# Mutations at the interface between a minibinder and a chemotaxis protein

The starting design was an 88-residue helical minibinder that lay across strands and loops of its target, a chemotaxis signal transduction protein from Pseudomonadota. All structures and binding outcomes were computed, so experiments might show something different.

Target: MTQEIEVLTFDLQDETFALEASIVREIMDMPIVTIVPTASKLVGGVINFRGKVIPLANLHVAFGMEAGPLTIDSRTVVIELDIDGVASFIGLRTDRVNEVTTLDLCRSEPPPSVGMRWRSEYVKCVVKQGGEFIVLPDLQNIFSIHSETTGGSLKAVA

Starting design: RNLKEFLAEFFGKESAQFFLDLYIDLLEILGNPIIAYSLLNIAIERAEEEYGVDENGYFNASRVSEEEREELKEKFREAARETVRANQ

Modelled complex:
């Protein structure tokens, strides 16, 4: 018996990531971003989503990557998930959105620990499918109240 | 533009300052902008439900007494503190 989940796949630089399709609320062109100068490089701005003020997160920061300039392929993926008991909307900047597909979690492996830039607590698993490795990030840990990557400074808001 | 100007597009300048002040309090308590914005959005919804909206459809802080505004802010500061306690 396979354990399958429906996911949206997307790219950050040359790496393919996936997140559960069930938390995706919208895929949109890059909106106008209001820059909020903070100590948090992960969350550098806000956008208007259906009348809500939601943070725009740059997952490149969580994974030690450079985001680069926006391109014609760049997309914002708006998600809703529970972060530390609080239902939260987050816009995720991506370099490219690929497809909705099914992943077989029976083929998942933990991320390799040697030579990795990524914090292992930010990765749920890695799945090899279709000739490529697909990373399932642990968004709840990345955006947790205890995450050093997400934390912000009040000095920057003023 | 900055965050205050962004909020003013939703609420006008006086209400934008009220919510900016609340956001700053929430961020100071939480240390986490994701959760701070989430609680801010809930506070906006609660303010509109409890005190109504103006002719443009926005909460208007000037129509709410200073005591009621502080009570609303304290409610959400406490929600932020509870979130921190629950996740220690």
């Amino acid at each position: 018996m396979t354990q399958e989940i429906e996911v949206l796949t997307f790219d950050l630089q040359d790496e393919t990531f996936a997140l559960e399709a069930s938390i995706v609320r919208e895929i949109m062109d890059m909106p106008i971003v209001t820059i909020v100068p903070t100590a948090s490089k992960l969350v550098g701005g806000v956008i208007n989503f259906r009348g809500k003020v939601i943070p725009l997160a740059n997952l490149h920061v969580a994974f030690g990557m450079e985001a680069g300039p926006l391109t014609i392929d760049s997309r914002t993926v708006v998600i809703e998930l529970d972060i530390d008991g609080v239902a939260s909307f987050i816009g995720l900047r991506t370099d490219r959105v690929n497809e909705v597909t099914t992943l077989d979690l029976c083929r998942s492996e933990p991320p390799p620990s040697v030579g990795m830039r990524w914090r292992s607590e930010y990765v749920k698993c890695v799945v090899k499918q279709g000739g490529e490795f697909i990373v399932l990030p642990d968004l709840q840990n990345i955006f947790s109240i205890h995450s050093e990557t997400t934390g912000g400074s009040l000095k920057a808001v003023a | 533009r900055n965050l205050k100007e962004f909020l003013a597009e939703f609420f006008g300048k006086e209400s934008a300052q009220f919510f900016l002040d609340l956001y700053i309090d929430l961020l100071e308590i939480l240390g986490n902008p994701i959760i701070a914005y989430s609680l801010l959005n809930i506070a906006i919804e609660r303010a509109e439900e409890e005190y109504g909206v103006d002719e443009n459809g926005y909460f208007n802080a000037s129509r709410v007494s200073e005591e009621e505004r502080e009570e609303l802010k304290e409610k959400f500061r406490e929600a932020a503190r509870e979130t921190v306690r629950a996740n220690q």

Binder helix 3 formed the centre of the interface, with Ile34, Ile35 and Tyr37 against largely hydrophobic target residues. Helix 1 added Phe6 and Phe10, while Asn32, Asn41 and Asn87 hydrogen-bonded to the target's backbone. Throughout, residues belong to the binder unless assigned to the target.

## Trial 1: serine in place of Asn32, alanine in place of Asn41

The predicted binding outcome, relative to the start, was a large loss. Ser32 still touched target Ile145 but lacked asparagine's hydrogen bonds to the backbone of target Phe143 and Ser144. Ala41 gave up both packing against target Lys52 and a hydrogen bond to target Val53. Both replacements were probably too short to reach their partners, and neither was kept.

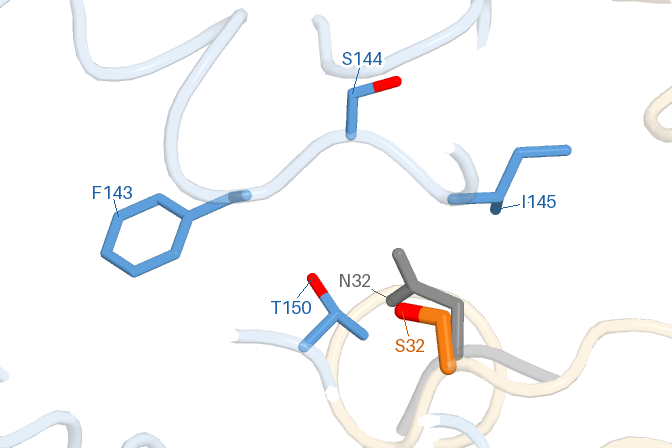
Serine (new, orange) in place of Asn32 (old, gray), with target Phe143, Ser144, Ile145 and Thr150 in blue. These views use one predicted model apiece and draw its polar contacts as dashes; the text goes by what most predictions agree on, which may be fewer bonds.

## Trial 2: tyrosine in place of Leu27, arginine in place of Ile42

The modelled grip on the target tightened. Tyr27 preserved leucine's contact with target Leu154 and added a hydrogen bond to the backbone of target Gly152. Arg42 grazed target Val86 and Ala87, where isoleucine had made no lasting contact. Either mutation may have helped, and this variant became the working design.

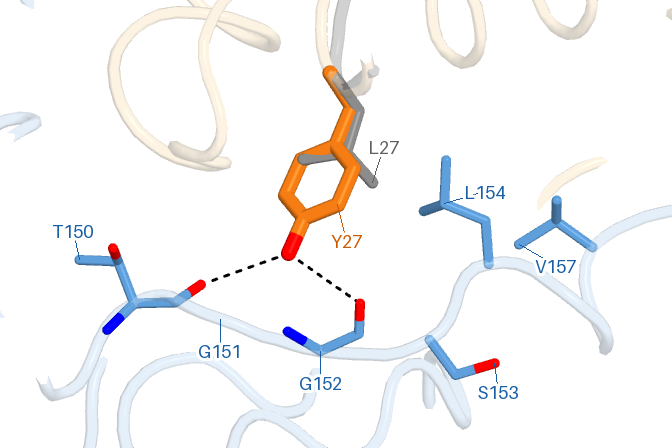
Tyrosine in place of Leu27, with target Gly152, Leu154 and their neighbours.

## Trial 3: valine in place of Asn2 and Phe11, phenylalanine in place of Leu3 and Tyr37

This set was a predicted improvement. Leu3 had only skimmed the surface, whereas the larger Phe3 rested on target Val36, Pro37 and Val46. Phe37 retained target Val46, Val53 and Pro55 and added target Val36, suggesting that this nonpolar patch suited plain aromatic rings. Val2 remained peripheral and Val11 lay outside the interface. Elsewhere, Tyr23 gained a hydrogen bond to target Thr38. All four mutations were carried forward.

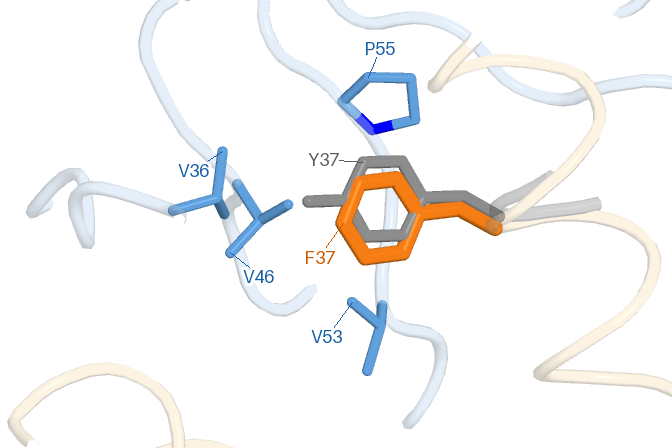
Phenylalanine in place of Tyr37, with target Val36, Val46, Val53 and Pro55.

## Trial 4: arginine in place of Ile34, tryptophan in place of Thr83

Against the working design, the computed outcome was a large loss. Ile34 had nestled against target Pro55, Ile90 and Phe143, while Thr83 had sat at the rim. The variant could not be placed reliably, so its contacts were unknown. Burying a charge in that hydrophobic patch was one plausible cause.

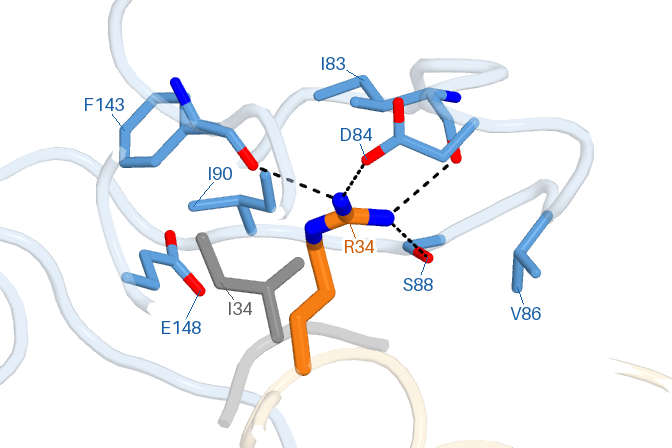
Arginine in place of Ile34, with target residues including Ile83, Ile90 and Phe143.

## Trial 5: glutamate in place of Phe6, threonine in place of Gly31, serine in place of Ile34, histidine in place of Asn87

The predicted grip loosened sharply. Phe6 had spanned target Thr34, Val46, Ile47, Asn48 and Val53, of which Glu6 kept only Thr34. Ser34 held only target Ile90, His87 lost the hydrogen bonds to target Asp84 and His146, and Thr31 remained marginal. Reduced hydrophobic packing probably contributed, although no mutation was isolated.

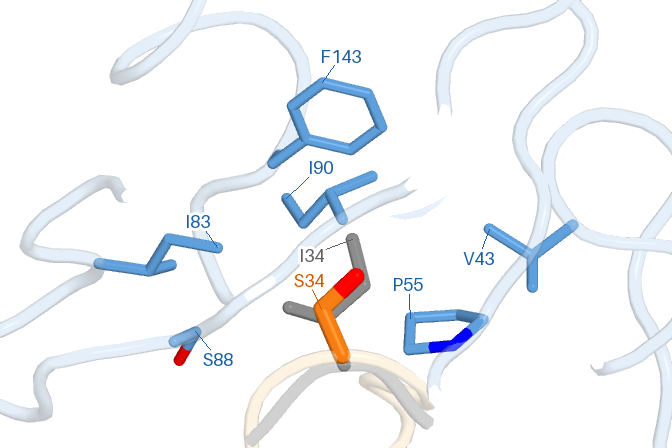
Serine in place of Ile34, with target residues including Pro55, Ile90 and Phe143.

## Trial 6: tyrosine in place of Phe10, aspartate in place of Pro33

The pair was predicted to be a major setback. Tyr10 gained a hydrogen bond to target Asn48 but left target Lys52, and Phe6 lost its contact with target Asn48. Asp33 kept target Val43, left target Thr150 and hydrogen-bonded to target Ser40. These contacts did not readily explain so large a loss; stripping water from the new polar groups may have been costly.

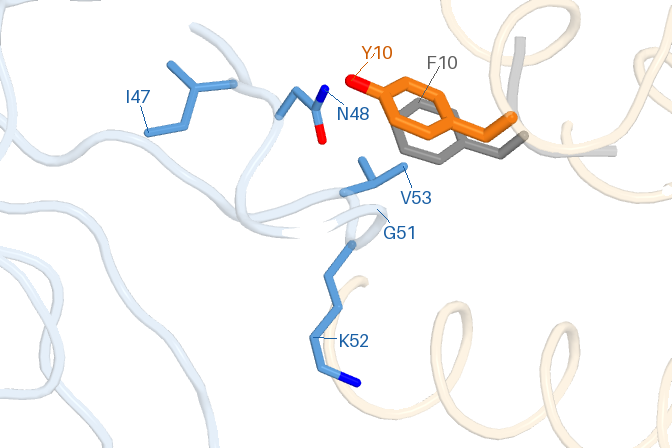
Tyrosine in place of Phe10, with target Ile47, Asn48, Gly51, Lys52 and Val53.

## Trial 7: leucine in place of Phe3, valine in place of Phe10

The modelled binding outcome was a wash. Leu3 no longer reached target Val46, and Val10 kept target Val53 while releasing target Asn48, Gly51 and Lys52. New packing between Asn41 and target Val53 may have partly compensated. The working design was unchanged.

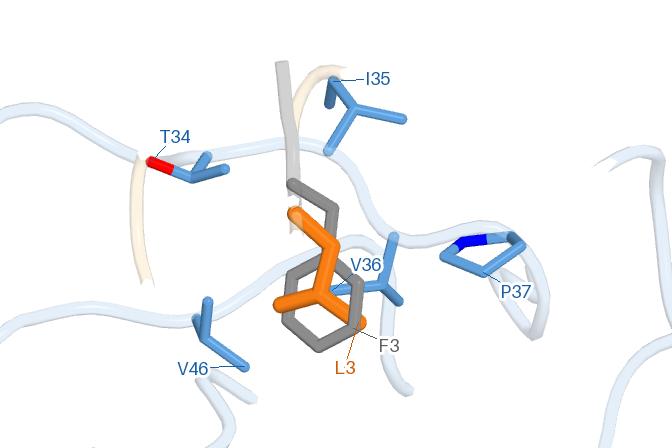
Leucine in place of Phe3, with target residues including Val36, Pro37 and Val46.

## Trial 8: glutamate in place of Asn32, leucine in place of Ile34

The computed grip loosened greatly. Glu32 lost the hydrogen bonds to the backbone of target Phe143 and Ser144, consistent with a carboxylate being unable to donate them. Leu34 kept isoleucine's partners and added target Val43 and Ile83. The missing bonds were the likelier cause, though leucine's shape might also have fitted poorly.

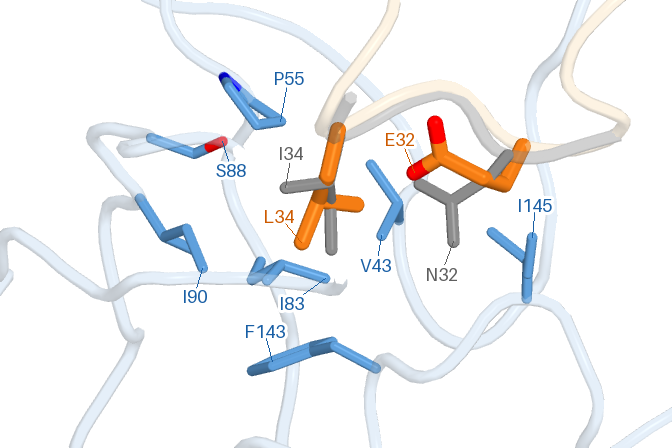
Leucine in place of Ile34 and glutamate in place of Asn32, with target residues including Ile90, Phe143 and Ile145.

## Trial 9: asparagine in place of Val2, valine in place of Phe10

These mutations were a predicted improvement. Val10 touched target Asn48 and Val53, a smaller footprint than the ring's, while Asn2, like valine, only brushed target Thr34. Elsewhere, Arg1 gained a hydrogen bond to target Thr34, Asn41 packed against target Val53, and Asn87 reached target Ile145. The binder may have seated better overall. Both mutations entered the working design.

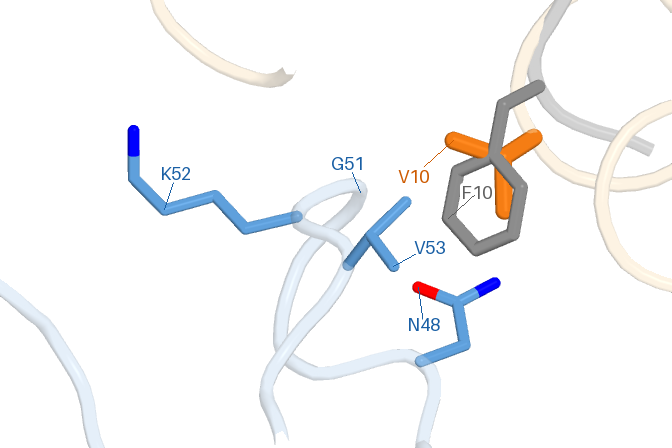
Valine in place of Phe10, with target Asn48, Gly51, Lys52 and Val53.

## Trial 10: valine in place of Asn32, serine in place of Ile35

Relative to the new working design, the expected binding outcome was a loss. Val32 touched target Ile145 and Thr150 but could not replace asparagine's hydrogen bonds. Ile35 had covered target Ile83, Asp84, Val86 and Ile145, a mostly nonpolar surface that the small, polar serine scarcely reached. Either deficit could have mattered.

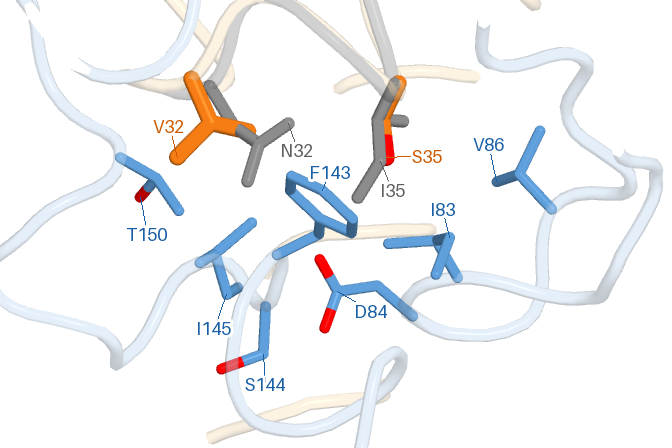
Valine in place of Asn32 and serine in place of Ile35, with target residues including Ile83, Val86, Phe143 and Ile145.

## Trial 11: phenylalanine in place of Leu30, tryptophan in place of Thr83

The modelled grip loosened. Phe30, like leucine, only grazed target Ile145, and Trp83 lost threonine's faint contacts. Meanwhile, Asn87 came away from target Asp84 and Ile145, suggesting that added bulk at the rim disturbed helix 4.

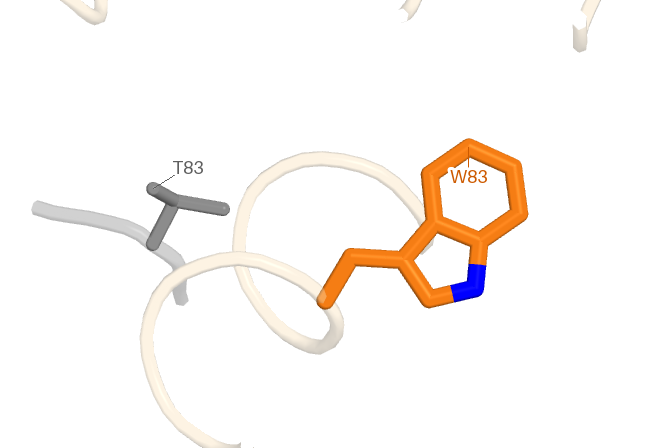
Tryptophan in place of Thr83, with the old binder laid onto the new pose and no target residue near enough to draw.

## Trial 12: glutamine in place of Arg1, threonine in place of Asn2

This pair was predicted to be a wash and was not kept. Gln1 hydrogen-bonded to target Thr34 as arginine had, and Thr2 stayed at the margin. A positive side chain at position 1 appeared unnecessary.

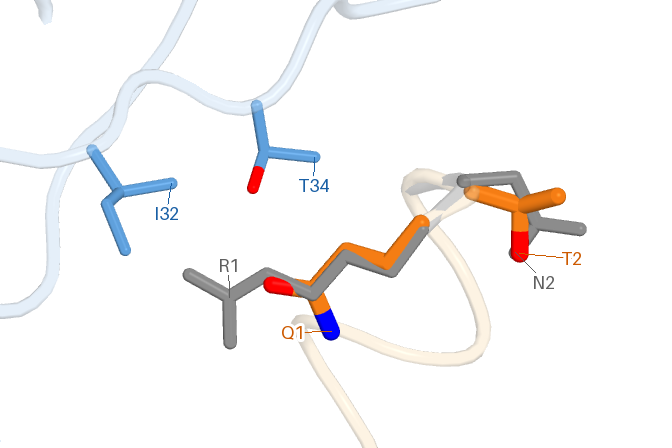
Glutamine in place of Arg1 and threonine in place of Asn2, with target Ile32 and Thr34.

## Trial 13: serine in place of Asn2, asparagine in place of Ile24, alanine in place of Tyr27, arginine in place of Asn87

The computed binding outcome was a loss. Tyr27 had by then settled against target Thr38, which alanine hardly reached. Arg87 formed a salt bridge with target Asp84 but lost the hydrogen bond to that residue's backbone, along with packing against target Ile145. Positions 2 and 24 had little contact before or after. The new charge pair apparently did not offset the other changes.

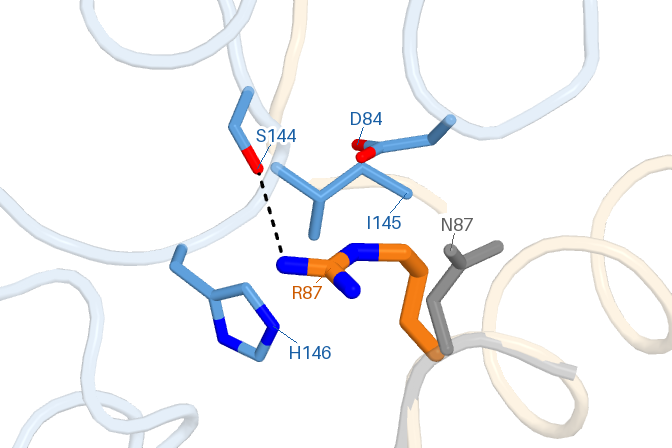
Arginine in place of Asn87, with target Asp84, Ser144, Ile145 and His146.

## Trial 14: lysine in place of Phe6, histidine in place of Ile24

The predicted grip weakened. Lys6 retained target Thr34 and Val53 but lost target Val46, Ile47 and Asn48, and Arg1, Phe3 and Val10 also shed contacts. His24 sat more firmly against target Pro37 than isoleucine had. As in trial 5, a charged side chain seemed a poor substitute for the Phe6 ring.

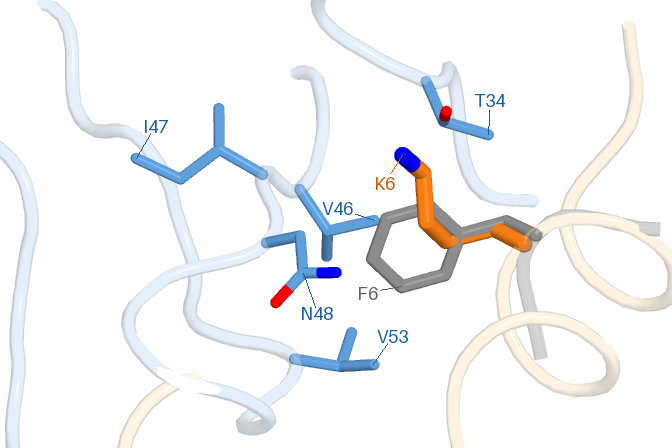
Lysine in place of Phe6, with target Thr34, Val46, Ile47, Asn48 and Val53.

## Trial 15: serine in place of Asn2, valine in place of Thr83

The mutations were a predicted wash and were not retained. Like their predecessors, Ser2 only skimmed target Thr34, and Val83 lay lightly against target Asp84, Val86 and Ile145. Both positions seemed tolerant of modest changes.

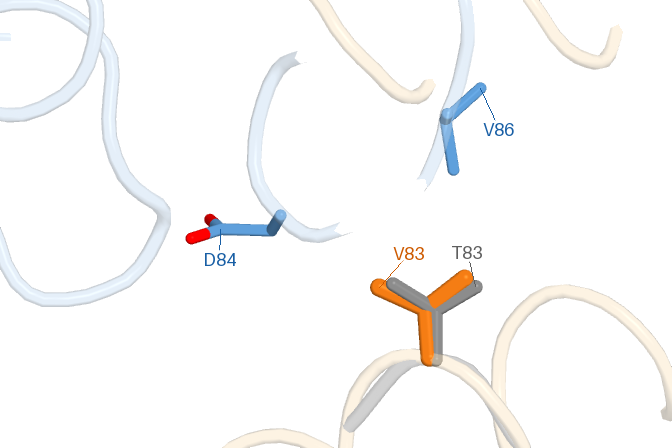
Valine in place of Thr83, with target Asp84 and Val86.

## The final design and the target's preferences

The trial 9 variant ranked best overall, with predicted binding far better than the start's. It differed from the start by Phe3, Val10, Val11, Tyr27, Phe37 and Arg42.

Final design: RNFKEFLAEVVGKESAQFFLDLYIDLYEILGNPIIAFSLLNRAIERAEEEYGVDENGYFNASRVSEEEREELKEKFREAARETVRANQ

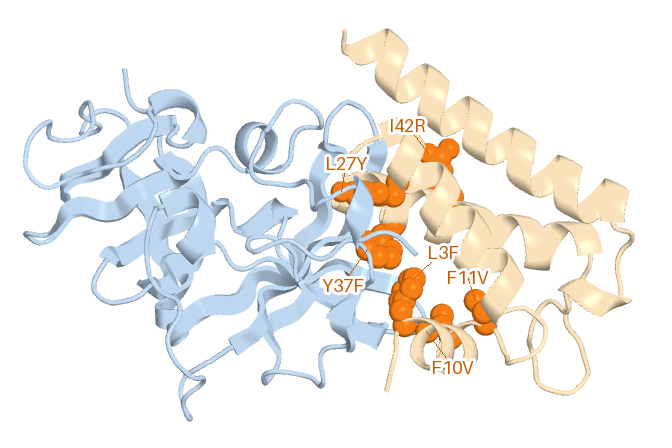
The final complex, with the target pale blue, the binder pale orange and side chains that differ from the start as orange spheres.

The predictions favored a hydrophobic centre: Phe3, Phe6 and Phe37 over the patch formed by target Val36, Val46 and Val53, Ile34 against target Pro55, Ile90 and Phe143, and Ile35 against target Ile83 and Val86. Valine sufficed at position 10, and Tyr23 and Tyr27 covered target Thr38. Around this centre they favored neutral amides bonded to the target's backbone, with Asn32 at target Phe143 and Ser144, Asn41 at target Val53, and Asn87 at target Asp84.

Although mutations were always combined, the predictions consistently disfavored variants that replaced those asparagines, put polar or charged side chains at positions 6, 34 or 35, or placed tryptophan at position 83.